The binder covered a broad patch on an HTH crp-type domain-containing protein from a Pelagibacteraceae bacterium. A helical stretch ran through the patch, mixing hydrophobic side chains with polar and acidic ones, with strands and loops alongside. Every structure and outcome described here was computed, not measured.

Target sequence: MKHPSCRTSIVTKNNHKCAQCSVRLIAFCGILDDSDILQLEAISKDKNIPKGKNVFLQGDEVRTFYNIKQGSVKIYKLSHDGRKQIVGFLYPGDFLGMSDQDLYAYNAEALEDTKLCQFNKTVLENFFLKFPMVESKILNLVNHELAAAQDQIFLLGKYSAKERLLQFFLNISNQREKLGWGGNPIRLSMPRSDIANYLGLTIETVSRTLSELKQDQIIKMIGTHDIFLNNKDQIPQYLT

Starting binder sequence: SSYLLIQLKAIRAYLQRRLPYYQARAARKDISKKELKATEALIKYIRELIPKAERLIPMEQKKIPEMEAQMKANQ

Computed backbone of the complex, before any changes:
Amino acid sequence: MKHPSCRTSIVTKNNHKCAQCSVRLIAFCGILDDSDILQLEAISKDKNIPKGKNVFLQGDEVRTFYNIKQGSVKIYKLSHDGRKQIVGFLYPGDFLGMSDQDLYAYNAEALEDTKLCQFNKTVLENFFLKFPMVESKILNLVNHELAAAQDQIFLLGKYSAKERLLQFFLNISNQREKLGWGGNPIRLSMPRSDIANYLGLTIETVSRTLSELKQDQIIKMIGTHDIFLNNKDQIPQYLT
Amino acid sequence: SSYLLIQLKAIRAYLQRRLPYYQARAARKDISKKELKATEALIKYIRELIPKAERLIPMEQKKIPEMEAQMKANQ
């Protein structure tokens, strides 16, 4: 028996990226068995984006799709008057790059040092033809997130600043639970200005609301970026 | 310009572009039974999603002025 580490053992992928990927089971990759995922890995490349740098720019040609492995990303559009509108925040396991045209519809910027899998668009789309269950999985994930976002956006139109901020924290908590990282405490990788922009609030209102939530012992600040949700199971009752 | 509206437009356009490729794939004489079954399931799913998106897009467009007014009042 030749040792598995011979020239053929490189094919066994003892050190391949997917074996060490913490998001495999929650990302679209999770539908693939161990033999098929090697084919996906063969068309993927790692990409590291430093905090504050763009993954892609609005208006650039869509040549690449991405899946977030580590870190976090904000997505935003620039209006015709140059104002930034934060469209959403994306986390490990999320898929990026889908657009209604051949051009990216929004900017994607790293909120912290971020690791991604990147795929050439045409190559990945050809992979989907061979493995249509992978595209079905991506569509299921997107459809589920759209349904959740539809409910949230409708309620945000009726919510107070306190309710908007608490719902925002619960969404981050739920995403962390999907990752197996525990939903409490949560980590705010974005600045207060991005939170305010996203929620349709002023920075002053976000800061004042955070102070009120601390005073009422609904949250507890841990360090510079972490928030502990006191009695998390009771927080939904504030959202009625 | 809500996130939901942007994503609904993106998914509709993407699925409209991709559907003919899967229909062509399902018609190939050399397609395996396993691949055909999965491809037909995806075609069915795409055909369910496109009308859903087409219905939701105008509904979300109508909500934008109302939501902006309510969020402004609730700042």
């Amino acid at each position: 028996m030749k040792h598995p580490s011979c020239r053929t053992s490189i094919v066994t992928k003892n050190n391949h990226k997917c074996a060490q990927c913490s998001v495999r089971l929650i990302a679209f990759c999770g539908i693939l068995d161990d033999s098929d995922i090697l084919q996906l890995e063969a068309i993927s490349k790692d990409k590291n984006i430093p905090k504050g740098k763009n993954v892609f720019l609005q208006g650039d040609e869509v040549r690449t799709f991405y899946n977030i492995k580590q870190g976090s990303v904000k997505i935003y559009k620039l209006s015709h008057d140059g104002r930034k509108q934060i469209v959403g925040f994306l986390y490990p396991g999320d898929f990026l790059g889908m657009s209604d045209q051949d051009l990216y519809a929004y900017n994607a910027e790293a909120l912290e040092d971020t690791k991604l899998c990147q795929f050439n668009k045409t190559v990945l789309e050809n992979f989907f033809l061979k493995f249509p269950m992978v595209e079905s999985k991506i569509l299921n994930l997107v459809n589920h997130e759209l349904a959740a976002a539809q409910d949230q956006i409708f309620l945000l139109g009726k919510y107070s600043a306190k309710e908007r901020l608490l719902q925002f924290f619960l969404n981050i908590s739920n995403q962390r639970e999907k990752l197996g990282w525990g939903g409490n405490p949560i980590r705010l990788s974005m600045p207060r200005s991005d939170i305010a922009n996203y929620l349709g609030l002023t920075i002053e209102t976000v800061s004042r609301t955070l102070s009120e939530l601390k005073q009422d012992q609904i949250i507890k600040m841990i360090g510079t970026h972490d928030i502990f949700l006191n009695n998390k199971d009771q927080i939904p009752q504030y959202l009625t | 310009s809500s996130y939901l509206l942007i994503q609904l437009k993106a998914i509709r356009a993407y699925l409209q572009r991709r559907l003919p490729y899967y229909q062509a794939r399902a018609a190939r004489k050399d397609i395996s039974k396993k691949e055909l079954k999965a491809t037909e399931a995806l075609i069915k799913y795409i055909r369910e999603l496109i009308p859903k998106a087409e219905r939701l897009i105008p509904m979300e467009q109508k909500k934008i002025p109302e939501m902006e007014a309510q969020m402004k009042a609730n700042q």

The binder was a 75-residue minibinder with two helices. Its first helix reached from the target's strand residues I75 and V87, past the M98 to D100 loop, to E135. Its second followed the target's helical surface from P132 to I153. Each candidate was compared with the baseline, the best design up to that point. Below, residues numbered 71 or lower belong to the binder, and higher ones to the target.

## Candidate 1: L4M+A10S

Both substitutions fell in the first helix, where L4 lay against the target's L146, Q150 and I153, and A10 against M98 and S99. The model said the pair weakened the interface.

M4 reached only A149, while S10 kept alanine's contacts and added a hydrogen bond to the backbone of D100. That bond may not have made up for the leucine's lost packing, though neither substitution was tested alone.

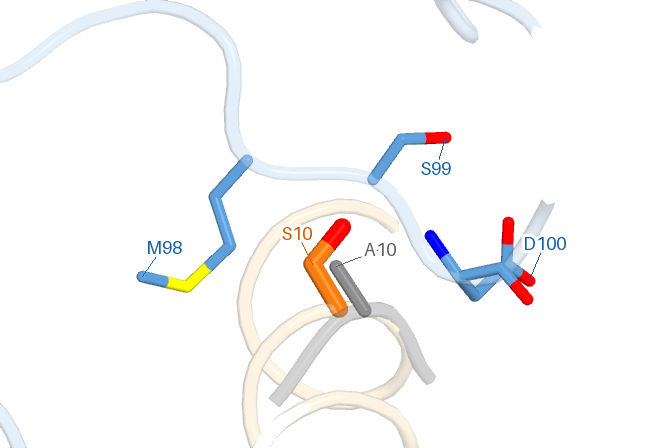
A10S beside the target's M98, S99 and D100, with the old side chain in gray, the new one in orange and target residues in blue. The close-ups each come from a single predicted structure, whose polar contacts are dashed; some don't hold up in repeat predictions, and the text doesn't count them.

## Candidate 2: I6F+M71L

I6 rested on the target's K77, V87 and Y106, and M71, late in the second helix, met R164. With these substitutions, predicted binding got worse.

The model could not place the binder reliably. An aromatic ring may have been too bulky at position 6, but there were no dependable contacts to check that against.

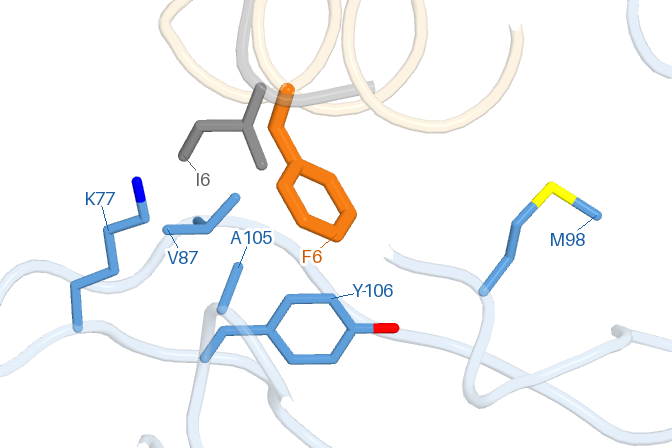
I6F with the target's K77, V87, M98, A105 and Y106.

## Candidate 3: Y22H+A38I

Y22, in the first helix, touched the target's F128 and L129 and hydrogen-bonded to E135. A38, in the second, only grazed P132 and M133. What this pair produced was weaker predicted binding.

H22 kept the hydrogen bond but gave up the ring's packing, and I38 settled against P132. The binder's R18 also lost its bond to the backbone of E125. No single change stood out as the cause.

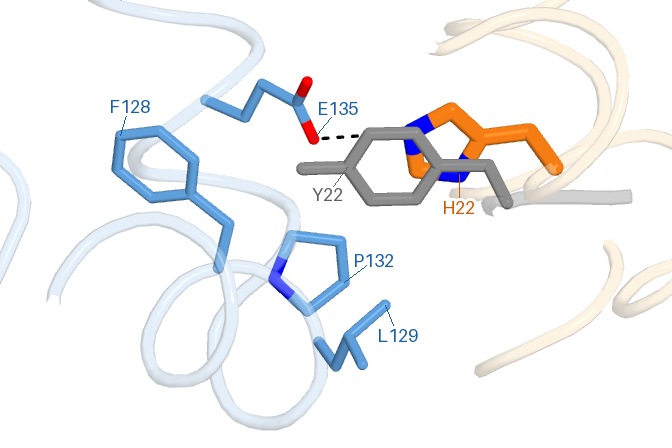
Y22H with the target's F128, L129, P132 and E135.

## Candidate 4: Q70R

Q70 sat near the end of the second helix, against G157 in a target loop. The model said Q70R left the interface about as strong as before.

The arginine only brushed G157 and R164, suggesting that this edge position contributed little either way. The starting design remained the baseline.

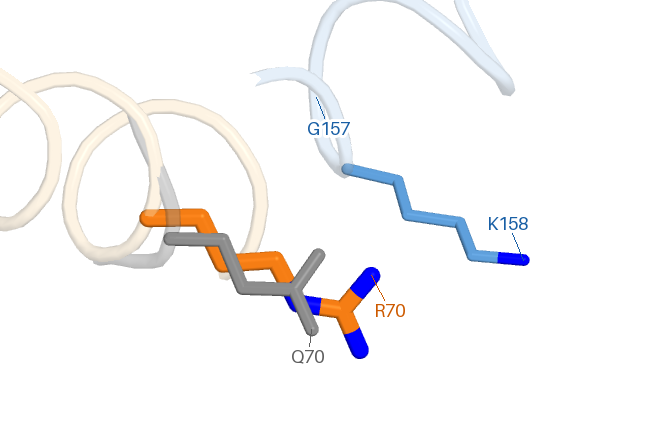
Q70R near the target's G157 and K158.

## Candidate 5: I6Y+A10F

This candidate put aromatic rings in place of I6, which touched the target's K77, V87 and Y106, and A10, which touched M98 and S99. Binding was predicted to get worse.

Y6 moved to A105 and Y106, and F10 added D100, but the neighboring K9 and I11 lost their contacts with D100 and M98. The extra bulk may have kept the helix from seating closely against the loop.

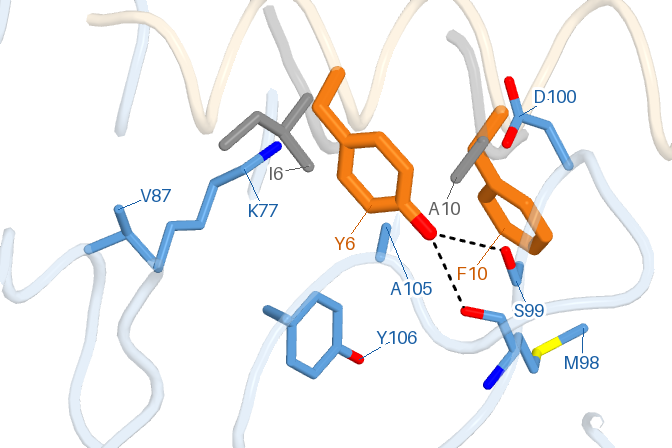
I6Y+A10F among the target's K77, V87, M98, S99, D100, A105 and Y106.

## Candidate 6: Y14F+K52T

Y14, midway along the first helix, leaned on the target's M98 and E135 and hydrogen-bonded to the glutamate. K52, in the second helix, hydrogen-bonded to N143. Together the substitutions produced tighter predicted binding, and this design became the baseline.

The binder settled into a different position, with F14 against I138 and V142 and T52 against L146. Its Y3 gained contact with L90 and a backbone-to-backbone hydrogen bond with V87. Shedding the hydroxyl and the charged amine probably let both positions reach hydrophobic surface, although the credit could not be divided between them.

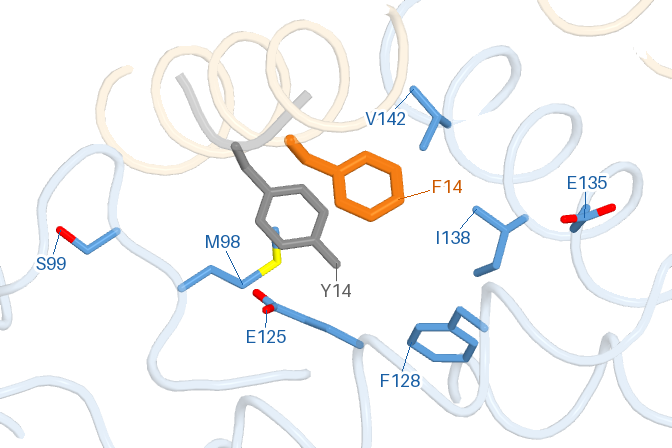
Y14F with the target's M98, S99, E125, F128, E135, I138 and V142.

## Candidate 7: Y45E

Y45, in the second helix, spread across the target's L139, N140 and N143 and hydrogen-bonded to N140. The model said Y45E weakened the interface.

Glutamate retained only the L139 contact. Tyrosine probably suited this mixed surface because its ring could cover the leucine while it still offered a polar group to the asparagine.

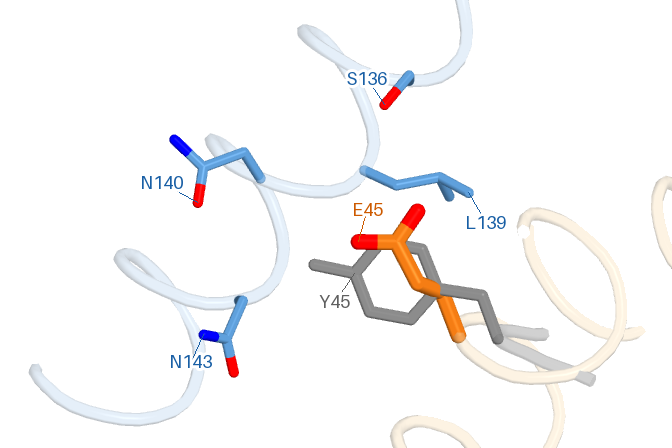
Y45E with the target's S136, L139, N140 and N143.

## Candidate 8: A10G

The methyl group of A10 nestled against the target's M98 and S99. When it came to A10G, predicted binding got much worse.

Glycine made only glancing contact with D100. Removing the methyl likely left a gap against the loop, and glycine's flexibility also tends to destabilize helices.

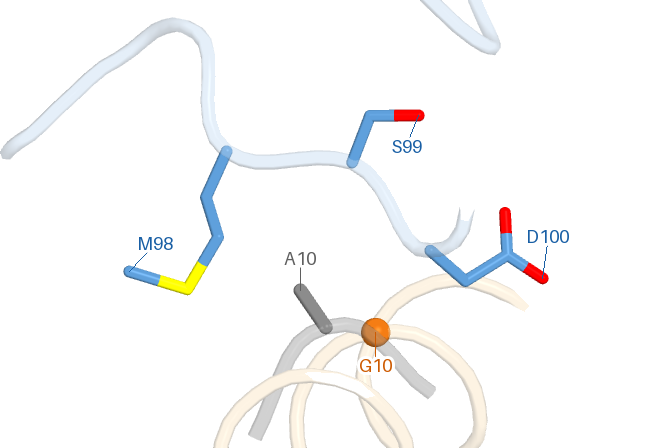
A10G beside the target's M98, S99 and D100.

## Candidate 9: L4M+M59F

In the current baseline, L4 touched the target's A149, Q152 and I153, while M59, in the second helix, touched I153 and F154. The pair produced far weaker predicted binding.

No trustworthy arrangement of the complex emerged. Both substitutions altered the packing around I153, which may have tolerated reshaping poorly, but either could have been responsible.

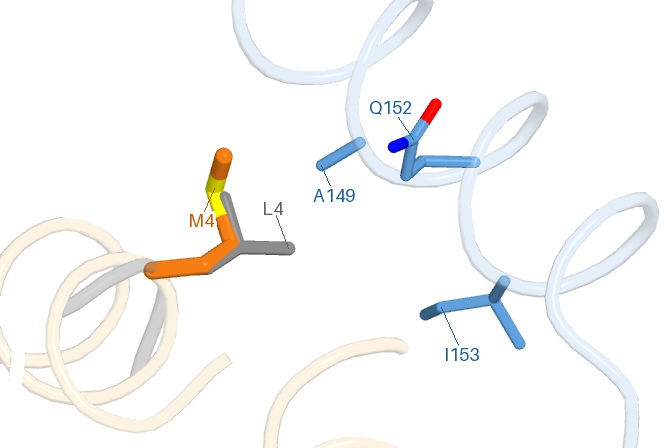
L4M with the target's A149, Q152 and I153.

## Candidate 10: R18E+E60R

These substitutions reversed a charge on each helix. R18 lay along the target's F128 and L129 and hydrogen-bonded to the backbone of E125, while E60 touched I153. The model said the pair severely weakened the interface.

The binder's placement became uncertain. A glutamate at 18 could not donate arginine's hydrogen bond and might have been repelled by the target's E125 and E135, though E60R could also have contributed.

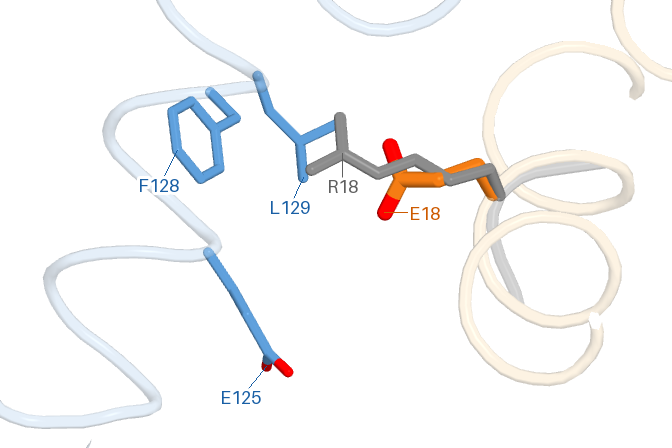
R18E, laid onto the earlier design's pose, with the target's E125, F128 and L129.

## Candidate 11: Y22N

Y22 now rested on the target's L129 and E135 without its original hydrogen bond. With Y22N, predicted binding got better, and the baseline took on this substitution alongside Y14F+K52T.

N22 hydrogen-bonded to E135. The binder's R18 gained a salt bridge to E135 and a hydrogen bond to the backbone of L129, while F14 picked up contact with L129. Histidine had also bonded to E135 in candidate 3, on a different baseline and with a second substitution, so that bond alone was an incomplete explanation. The smaller asparagine may also have made room for its neighbors.

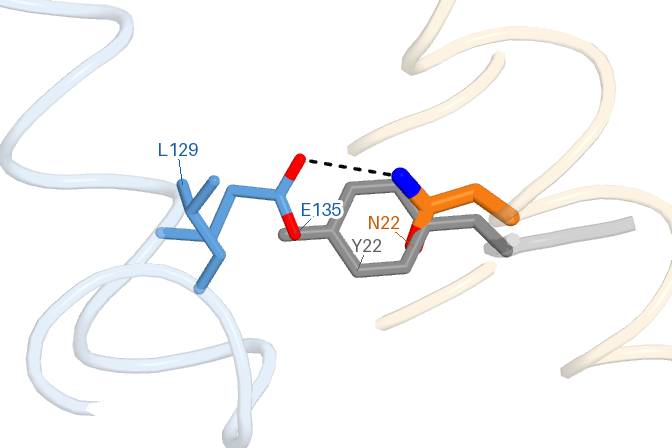
Y22N with the target's L129 and E135.

## Candidate 12: A10G+E54D

A10 still sat against the target's M98 and S99, whereas E54, in the second helix, had no consistent partner on the target. What the pair produced was much weaker predicted binding.

G10 scarcely reached the loop, D54 stayed clear of the target, and F14 and R18 lost their hold on L129. Given candidate 8, the glycine was the likelier cause.

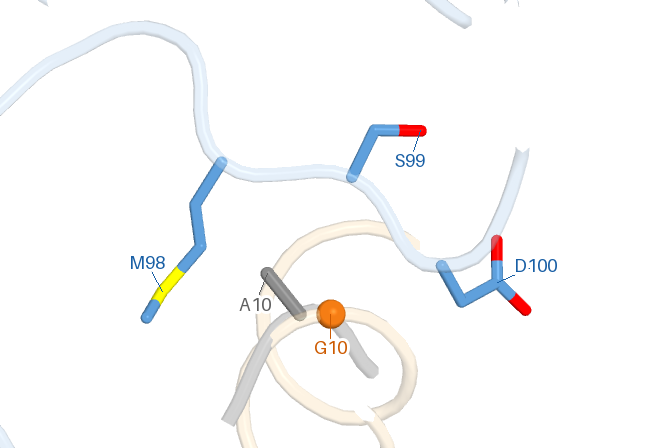
A10G next to the target's M98, S99 and D100.

## Candidate 13: I46Q

I46, in the second helix, pressed against the target's L139. The model said I46Q greatly weakened the interface.

Glutamine left L139 to hydrogen-bond with E135. The whole binder moved, and its Y3 lost both the backbone bond to V87 and the contact with L90. The isoleucine's hydrophobic fit had probably helped hold the binder in register.

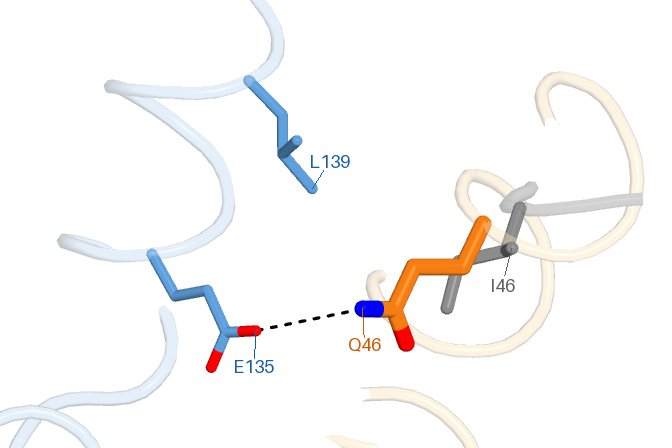
I46Q with the target's E135 and L139.

## Candidate 14: R18Q+I46Q

R18 touched the target's L129, bonded to its backbone and formed a salt bridge with E135, while I46 covered L139. With glutamine at both positions, predicted binding got far worse.

The model found no dependable binding position. A neutral side chain at 18 could not keep the salt bridge, but I46Q had been costly alone, so the effect of R18Q remained unclear.

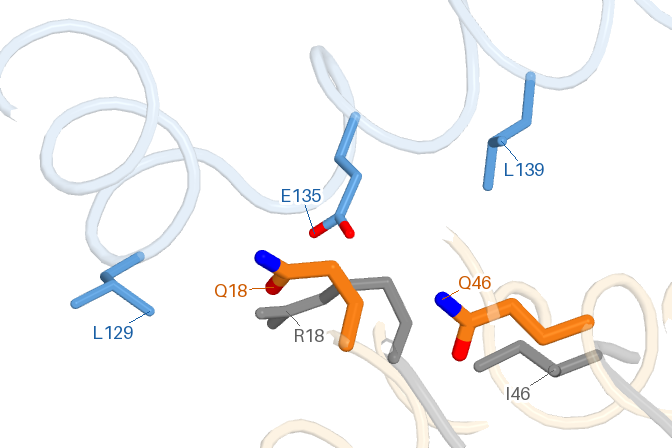
R18Q+I46Q with the target's L129, E135 and L139.

## Candidate 15: A38Q+I46F

Both substitutions lay in the second helix, where A38 touched the target's P132 and I46 touched L139. They produced much weaker predicted binding.

Q38 only skimmed P132 and M133. F46 reached both L139 and E135, yet Y3 again lost its backbone bond to V87, and F14 lost L129. Position 46 may have needed isoleucine's shape as well as its hydrophobicity, though A38Q clouded that inference.

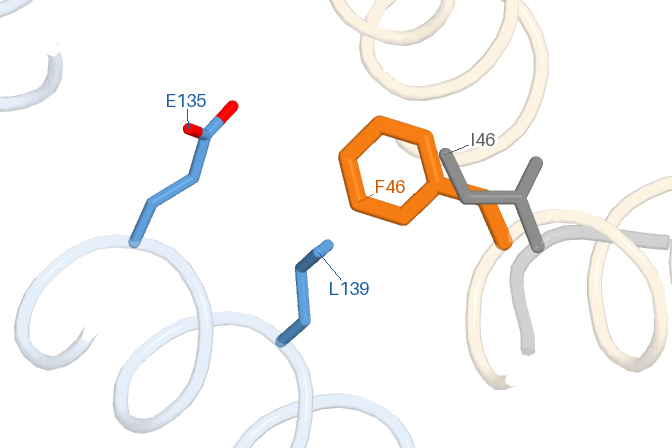
I46F with the target's E135 and L139.

## Candidate 16: A10G

A10G was tried alone again, now on the baseline carrying N22, where A10 touched the target's M98 and S99. The model said it sharply weakened the interface.

Glycine hardly met the loop, and F14 and R18 came away from L129. Those losses matched candidate 12, suggesting that they had not depended on E54D.

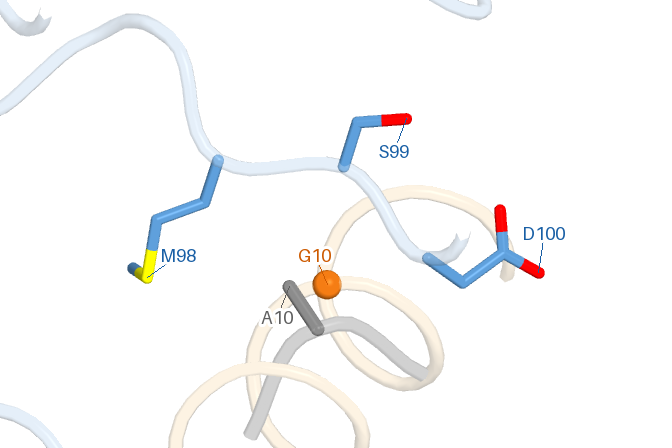
A10G alongside the target's M98, S99 and D100.

## Candidate 17: A10G+Y21K

This candidate removed the A10 methyl from the target's M98 and S99 and replaced Y21, a first-helix residue with no lasting target contact. Predicted binding got worse, though less steeply than with A10G alone.

G10 again made little contact, while K21 lay against L129. The hydrocarbon part of the lysine may have recovered some packing, but Y21K was never tried by itself.

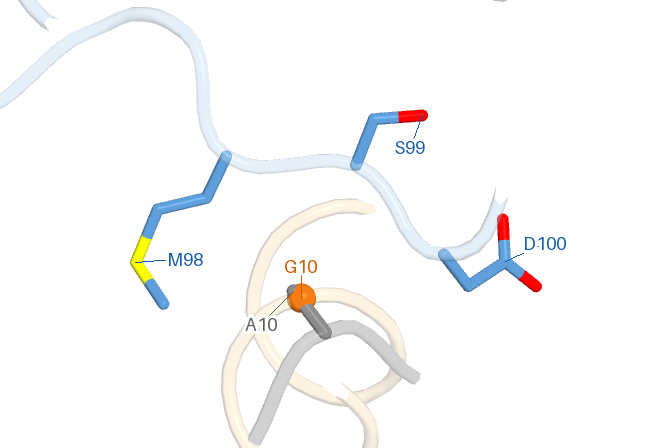
A10G facing the target's M98, S99 and D100.

## Candidate 18: S1I+R25E

S1, at the binder's tip, only grazed the target's V87. R25, in the first helix, touched P132, hydrogen-bonded to the backbones of L129 and K130, and formed a salt bridge with E135. The pair produced far weaker predicted binding.

I1 found K77, but E25 kept no stable contact with the target. Charge reversal was the likelier cause, since glutamate could neither donate to backbone carbonyls nor pair with E135, although it was not tested separately.

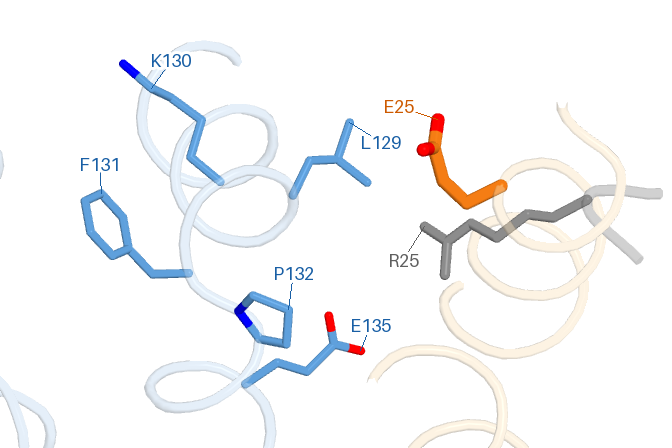
R25E with the target's L129, K130, F131, P132 and E135.

## The final design and what the target favored

The best design was candidate 11, carrying Y14F+Y22N+K52T. Its predicted binding was far better than that of the starting design, and the model was confident in its interface.

Final binder sequence: SSYLLIQLKAIRAFLQRRLPYNQARAARKDISKKELKATEALIKYIRELIPTAERLIPMEQKKIPEMEAQMKANQ

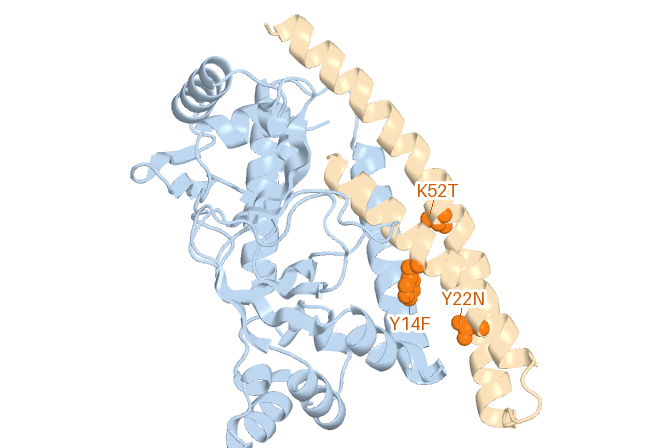
The whole final complex, with the target in pale blue, the binder in pale orange and the side chains that differ from the start as orange spheres.

The predictions favored hydrophobic packing along the target's helical surface: binder F14 against L129 and I138, I46 against L139, and T52 against L146. Binder L42, L49 and L56 extended that strip, though they were never varied. Position 45 did better with tyrosine, which covered L139 and bonded to N140, than with glutamate.

Around the target's E135 and the backbone of L129 and K130, the predictions favored hydrogen-bond donors and positive charge, supplied by a small asparagine at binder position 22 and arginines at 18 and 25. The evidence for the arginines came from their contacts and from paired substitutions. Nearer the binder's N-terminus, the favored design kept alanine at 10 against M98 and S99, aliphatic side chains at 4 and 6, and the backbone bond from Y3 to the target's V87.

The clearest things to avoid, by these predictions, were glycine at 10, glutamate at 45 and glutamine at 46. On less direct evidence, the model also disfavored acidic residues at 18 and 25, methionine at 4, and aromatic rings at 6, 10 and 46.